Interviewer: The target is a DUF1292 domain-containing protein from Paenibacillaceae: MSVSITEAAMRRDAEGNYVGRTVFTLEGHAAHYEITFFSKKGKEWDYSLSFAGESGNEEQILELDAKLEEDDELFDRLLDAALDAEESDS

The starting nanobody, numbered sequentially like the target, is: ELQLVESGGGLVQAGGSLTVSCAASGFTFSSAYMGWSRQAPGKERELVAYITNRGLTDYEDTVKGRFTISRDNAKNTLYLQMNSLKPEDTAMYYCARIRSYTLTPSYWGQGTQVTVSG

Folding the sequences together gives this model.
Amino acid sequence: MSVSITEAAMRRDAEGNYVGRTVFTLEGHAAHYEITFFSKKGKEWDYSLSFAGESGNEEQILELDAKLEEDDELFDRLLDAALDAEESDS
Amino acid sequence: ELQLVESGGGLVQAGGSLTVSCAASGFTFSSAYMGWSRQAPGKERELVAYITNRGLTDYEDTVKGRFTISRDNAKNTLYLQMNSLKPEDTAMYYCARIRSYTLTPSYWGQGTQVTVSG
Repeated sequence: MSVSITEAAMRRDAEGNYVGRTVFTLEGHAAHYEITFFSKKGKEWDYSLSFAGESGNEEQILELDAKLEEDDELFDRLLDAALDAEESDS
Repeated sequence: ELQLVESGGGLVQAGGSLTVSCAASGFTFSSAYMGWSRQAPGKERELVAYITNRGLTDYEDTVKGRFTISRDNAKNTLYLQMNSLKPEDTAMYYCARIRSYTLTPSYWGQGTQVTVSG
């Protein structure tokens, strides 16, 4: 599955939590996707997947959500992009 | 294909030190969380330490201050330096790829035996 990352960011909120965001497209998917990341210490991450902007194919986003739980390489690349964006800004 | 190959295990006296290594291939090592699990006879496998793709670490309480996990992304190699070893550290030590959102191992090597006597 070919992934193209179009935006990435990581910030600290008022309580010092990490809040990250990676926007990406996938080959064969019409929609742009947004994954958001949250961590208190930068070690354990929660995520949320949604369409970036306009809604797309609901079956495809459900398939992608399931894939994120099984495809370590895909998840790692999306998280790493957000983390790299924080360091690049410093 | 994903491979994790541990080495460096052996017999060591209580109070001694030992470094185990793990050669990794078949995935983007620099982006992955990595860790060491161990399994003592008759016990469940437990995560002993992990290191994030950014070099942040965490340790199980019983090894904190004695064990140091590190990584060399240029060599695709994970290390565990074990100091002040105790007989209860005796176990098969497994290199593991860690899922960053659950902090649970997703893949293990075949392991290297560490035996602490005395």

Designer: Every structure here is modeled, and every binding outcome is a prediction drawn from the modeled interface, not a measurement.

Interviewer: Does the design with T28P and R54S lose affinity for the target?

Designer: Yes, a large loss is predicted. In the parent, binder Thr28 hydrogen-bonds to target Glu73, while binder Arg54 lies against target Leu83 and forms a salt bridge with Glu87. The variant has no reliable pose, and neither change can be blamed alone.

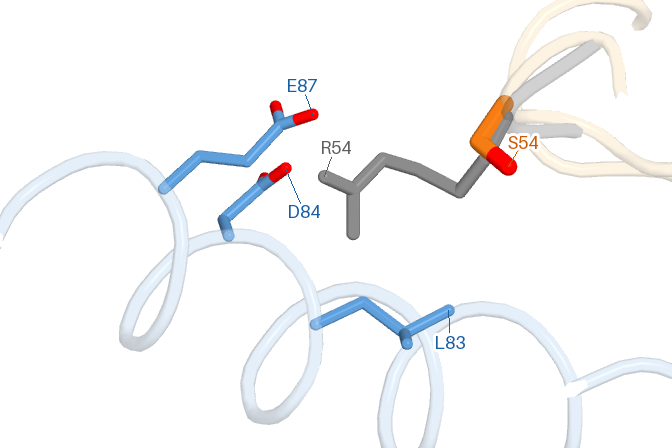
R54S overlaid on the parent's pose, with the old side chain gray, the new one orange, and target Leu83, Asp84 and Glu87 blue. Each close-up shows one of several predicted models, with close polar atoms joined by dashes; the description keeps to bonds found in a majority of the models.

Interviewer: True or false: T102N binds less tightly than the parent.

Designer: False; predicted binding is roughly equal. Thr102 in the binder's CDR3 has no steady partner, and asparagine only grazes target Glu44. The parent stays.

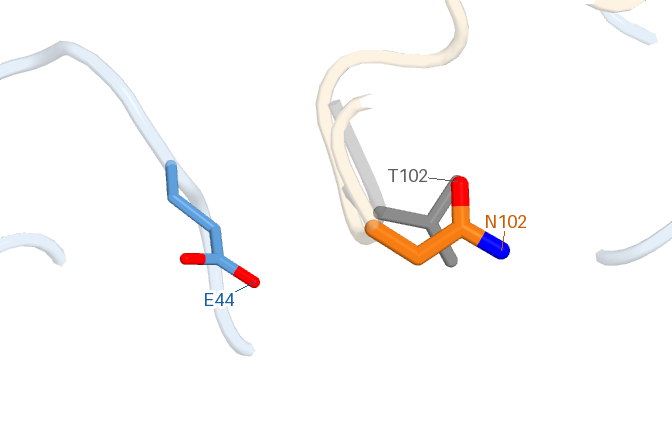
T102N beside target Glu44.

Interviewer: What is the expected outcome of R54Y?

Designer: Much weaker predicted binding. Tyrosine offers bulk in CDR2 but cannot replace the salt bridge to target Glu87. Losing the charge may be the cause, though the variant's placement is uncertain.

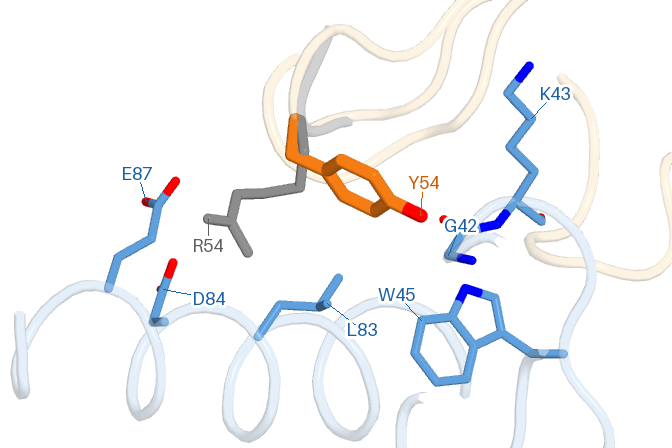
R54Y overlaid on the parent's pose, near target Trp45, Leu83, Asp84 and Glu87.

Interviewer: What happens when the binder carries S106F?

Designer: Binding is predicted to deteriorate sharply. Binder Ser106 hydrogen-bonds to target Asp72. Phenylalanine has no hydroxyl for that bond and may crowd the site, but no dependable pose confirms this.

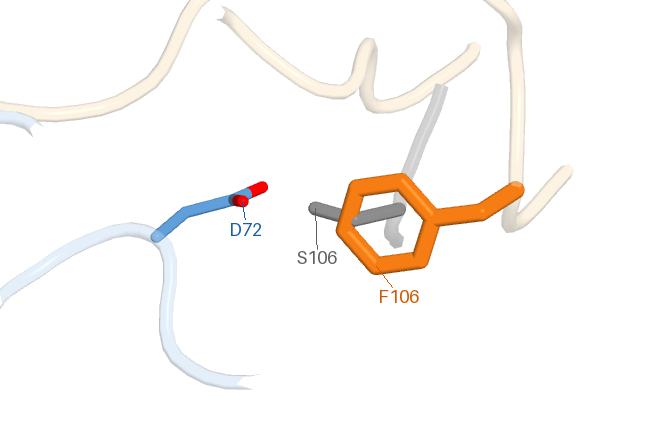
S106F beside target Asp72.

Interviewer: Does S100F lose affinity?

Designer: Yes, predicted affinity falls steeply. Binder Ser100 lightly touches target Lys43, Glu44, Trp45, Phe75 and Leu79. The variant cannot be placed with confidence; I infer that this spot, although partly hydrophobic, lacks room for a ring.

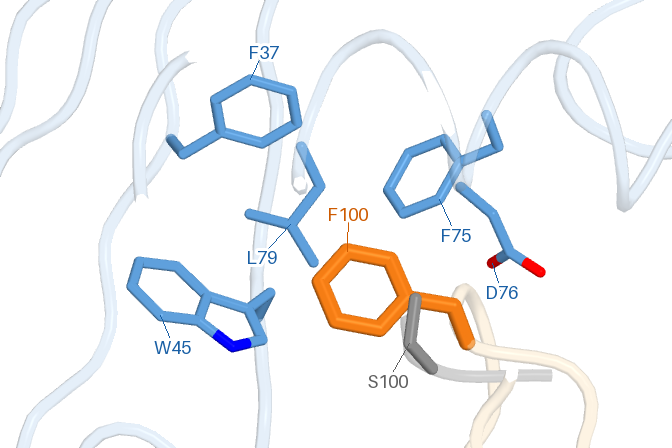
S100F overlaid on the parent's pose, among target Phe37, Trp45, Phe75 and Leu79.

Interviewer: True or false: Y101L binds less tightly than the parent.

Designer: False; modeled binding is about equal, so the parent stays. Binder Tyr101 rests against target Tyr47, Glu69 and Phe75. Leucine keeps both aromatic neighbors, suggesting that the binder needs no ring here. Binder Arg54 also gains a hydrogen bond to the backbone of target Asp80.

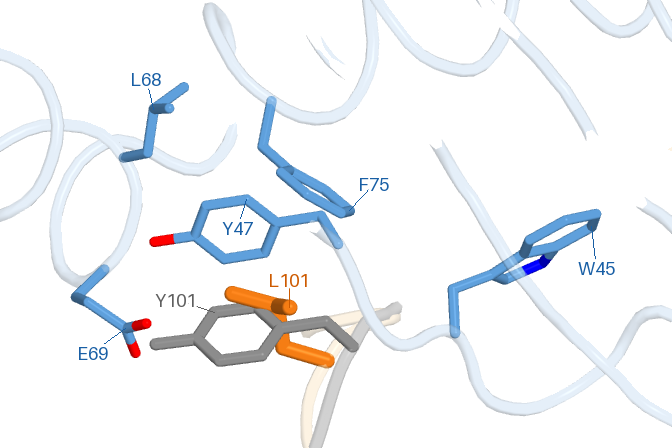
Y101L near target Tyr47, Glu69 and Phe75.

Interviewer: What should we expect from T28E?

Designer: Diminished binding is predicted. Thr28 in the binder's CDR1 hydrogen-bonds to target Glu73 through both backbone and side chain. Glutamate hardly touches it, plausibly because the two acids repel. Binder Arg54 also stops packing against target Glu87.

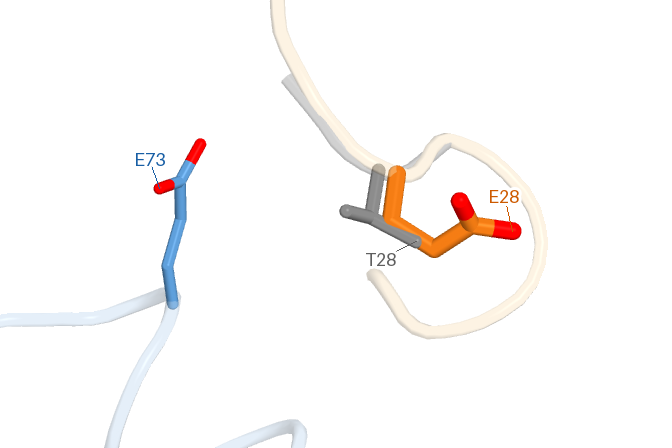
T28E beside target Glu73.

Interviewer: And what happens with T28H?

Designer: Predicted binding stays level, and the parent stays. Histidine keeps the backbone hydrogen bond to target Glu73 while losing the side-chain one, so the latter looks dispensable.

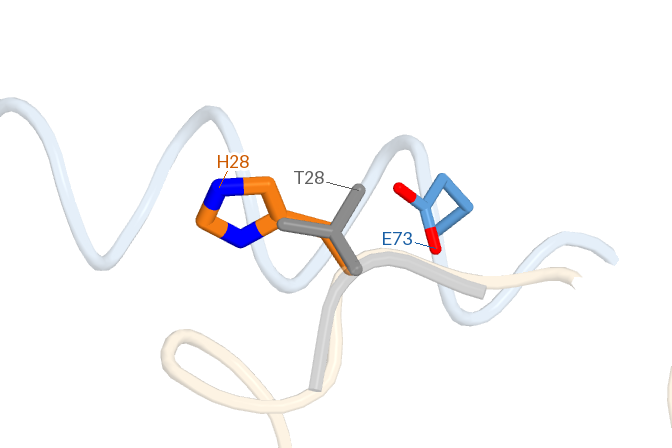
T28H beside target Glu73.

Interviewer: Does L103Y cost affinity?

Designer: Yes, a loss is predicted. Binder Leu103 leans on Glu44 in a target loop. The larger tyrosine may fit less well, but its contacts are uncertain.

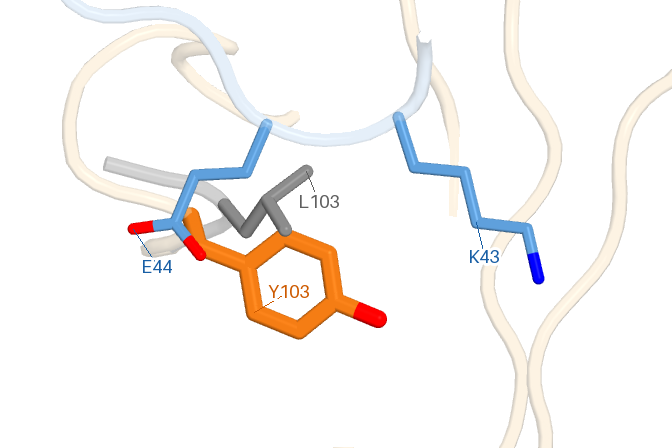
L103Y near target Lys43 and Glu44.

Interviewer: True or false: R54N binds less tightly than the parent.

Designer: True, far less tightly in the prediction. No reliable pose emerges, but asparagine is short and neutral, so it cannot reproduce arginine's ion pair with target Glu87.

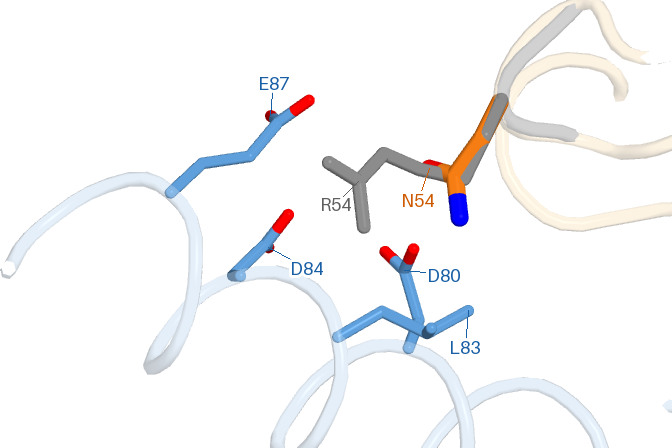
R54N overlaid on the parent's pose, near target Asp80, Leu83, Asp84 and Glu87.

Interviewer: What is the expected outcome of R54W?

Designer: Greatly diminished predicted binding, again without a trustworthy pose. Tryptophan could in principle cover target Leu83, but offers Glu87 no charge. With both aromatic and polar replacements faring badly, arginine's reach and positive charge probably matter.

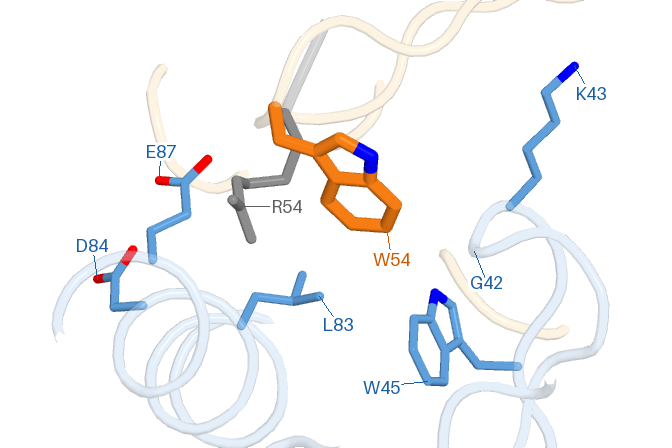
R54W overlaid on the parent's pose, near target Trp45, Leu83, Asp84 and Glu87.

Interviewer: What happens when the binder carries S31N and T102N together?

Designer: Predicted binding improves, and this becomes the parent. Binder residue 31 trades a hydrogen bond to target Asp80 for packing against it, while binder Asn102 just brushes target Glu44. Binder Asn53 loses its hydrogen bond to Asp80, and binder Tyr101 its packing against target Glu69. T102N alone is neutral, which points toward S31N, though these contacts don't explain the gain.

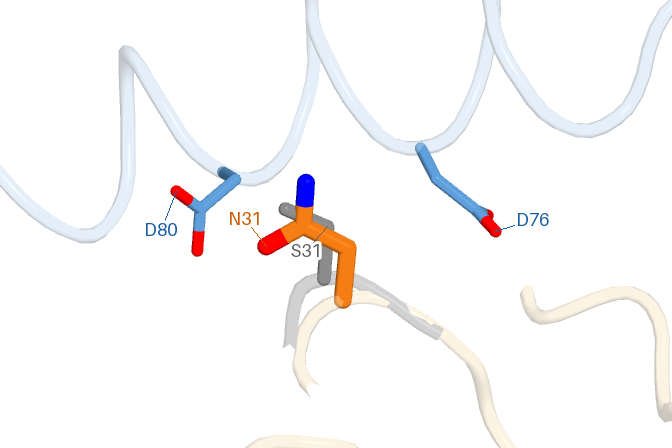
S31N near target Asp76 and Asp80.

Interviewer: Does adding Y101S lose affinity?

Designer: No, it gains predicted affinity and is carried forward. Serine still sits against target Tyr47 and Phe75. Tyrosine's hydrogen bond to the backbone of target Glu69 disappears, and binder Arg99 picks one up there. Perhaps the small side chain lets CDR3 settle differently.

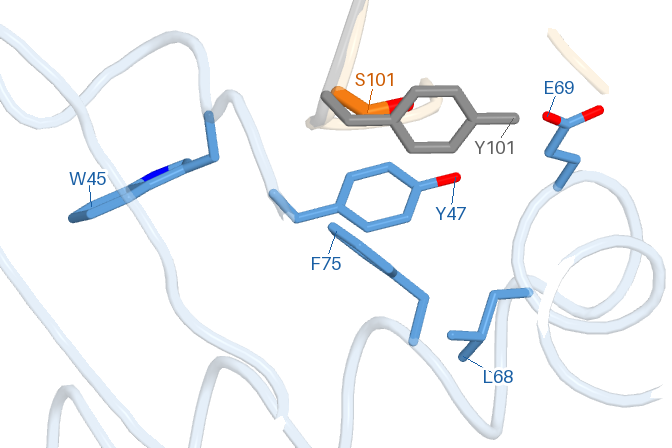
Y101S near target Tyr47, Glu69 and Phe75.

Interviewer: True or false: N53S binds less tightly than this parent.

Designer: False; it is predicted to bind more tightly and becomes the parent. Binder Asn53 skims target Asp80 and Leu83, and serine skims only Leu83. Binder Arg97 also loses a salt bridge to target Asp72, so the contacts leave the improvement unexplained.

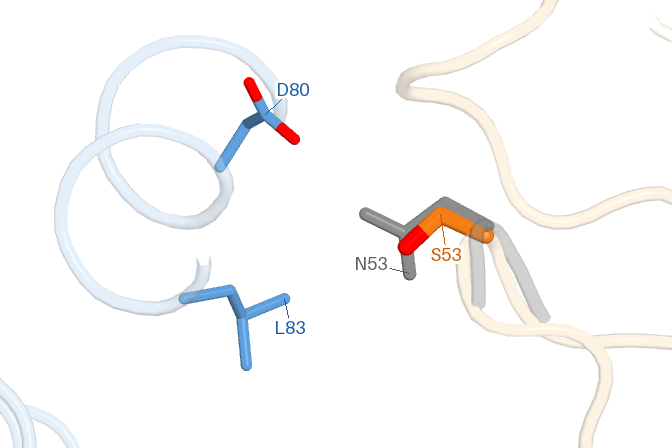
N53S near target Asp80 and Leu83.

Interviewer: What should we expect from S106D?

Designer: Much weaker binding is predicted. Serine's hydrogen bond to target Asp72 gives way to two neighboring negative charges, which probably repel. Packing is also lost between binder Arg97 and Asp72, and between binder Ser101 and target Tyr47. Like phenylalanine, aspartate removes a hydrogen-bond donor that seems important.

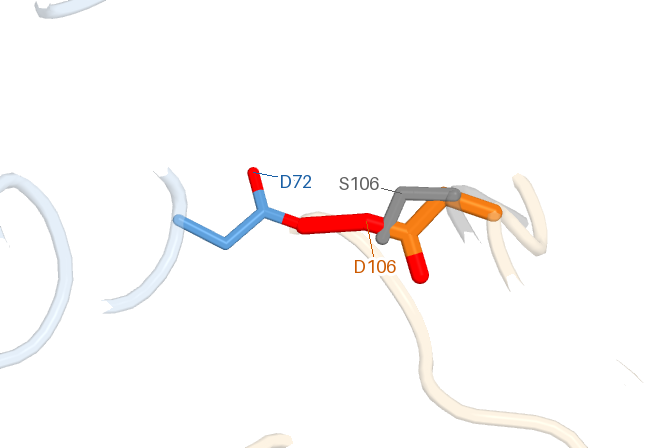
S106D beside target Asp72.

Interviewer: What happens to binding with R99D?

Designer: It is predicted to deteriorate badly. Binder Arg99 forms a salt bridge with target Asp72. Reversing the charge likely turns attraction into repulsion along this acidic helical stretch, although the variant has no settled pose.

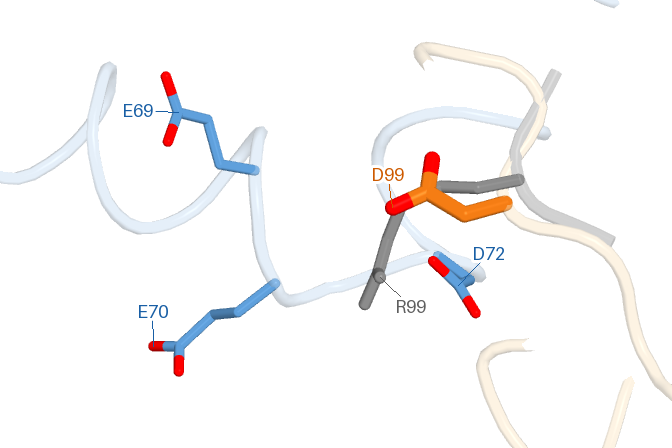
R99D overlaid on the parent's pose, near target Glu69, Glu70 and Asp72.

Interviewer: Does the design with N31R and S101R lose affinity?

Designer: No, predicted affinity is preserved, and the parent stays. Binder Arg31 keeps asparagine's packing against target Asp76 and Asp80 and adds a salt bridge to Asp80, but approaches the target's positive Arg77. Binder Arg101 adds hydrogen bonds to the target backbone at Leu68 and Glu69 and pairs with Asp72, while binder Arg99 loses that pairing. The gains and costs may cancel.

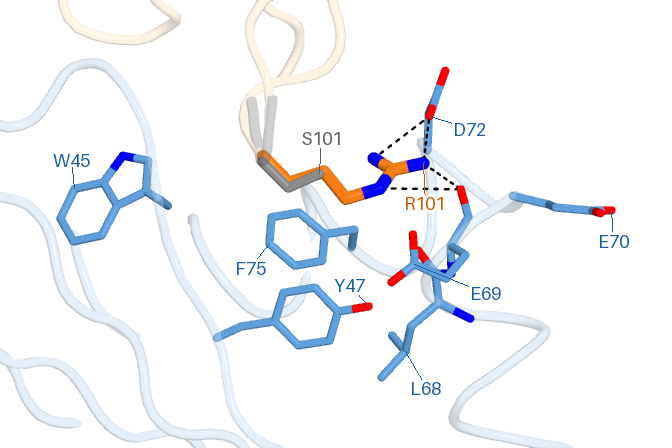
S101R among target Tyr47, Leu68, Glu69, Asp72 and Phe75.

Interviewer: True or false: the reversal N102T binds less tightly than the parent.

Designer: False; computed binding is roughly equal, and the parent keeps Asn102. Either residue only grazes target Glu44, though binder Arg99 gains contacts with target Leu68 and Glu69. This supports S31N as the useful half of the earlier pair.

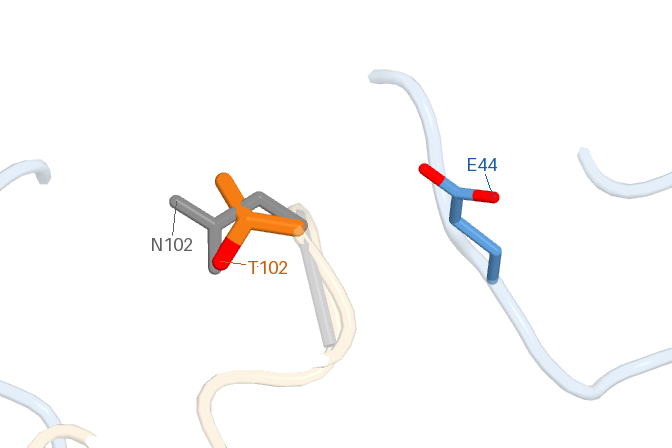
N102T beside target Glu44.

Interviewer: What is the expected outcome of T57L?

Designer: Essentially unchanged predicted binding, so the parent stays. Binder residue 57 hydrogen-bonds to target Lys43 through its backbone, which leucine preserves. Neighboring binder Leu56 gains contact with target Gly42, to no evident benefit.

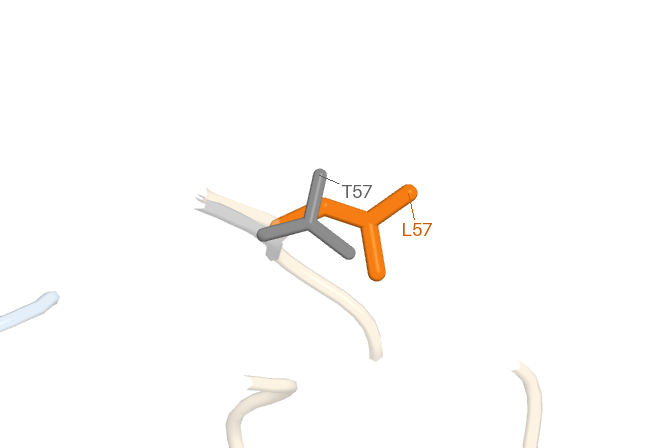
T57L, with no target residue close enough to be drawn.

Interviewer: Which design is best overall?

Designer: The one carrying S31N, N53S, Y101S and T102N. It is predicted to bind far better than the start, with a confidently modeled interface: ELQLVESGGGLVQAGGSLTVSCAASGFTFSNAYMGWSRQAPGKERELVAYITSRGLTDYEDTVKGRFTISRDNAKNTLYLQMNSLKPEDTAMYYCARIRSSNLTPSYWGQGTQVTVSG

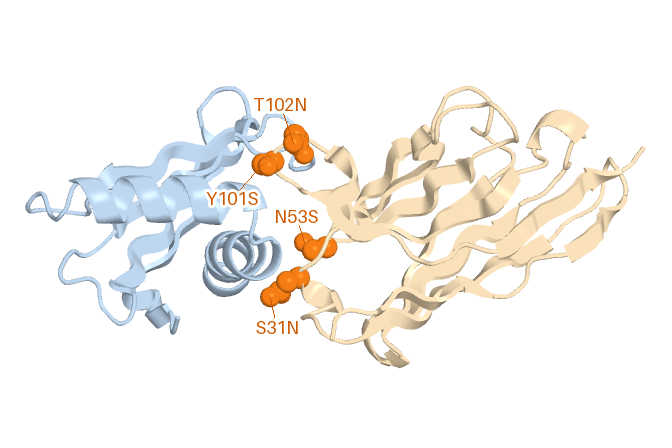
The whole final complex, with the target pale blue, the binder pale orange and the changed side chains as orange spheres.

Interviewer: What does this target want from a binder?

Designer: The predictions favor well-placed arginines facing its acidic helices. In the best design, binder Arg54 pairs with target Asp80, Asp84 and Glu87, binder Arg97 with target Glu73 and Asp76, and binder Arg99 with target Asp72. The evidence for Arg97 is its contacts alone, and adding arginines at 31 and 101 together brings no gain.

Around these, the predictions favor small polar residues: binder Ser106 bonding to target Asp72, binder Ser100 making a backbone hydrogen bond with target Trp45, and the binder's Asn31, Ser53 and Ser101. The target loop from Gly42 to Trp45 also meets binder Tyr33, Thr52, Leu56 and Leu103. Binder positions 28 and 57 tolerate changes that keep their backbone hydrogen bonds.

On the binder, the predictions argue against replacing Arg54, placing acids at 28, 99 or 106, and putting aromatic rings at 100, 103 or 106.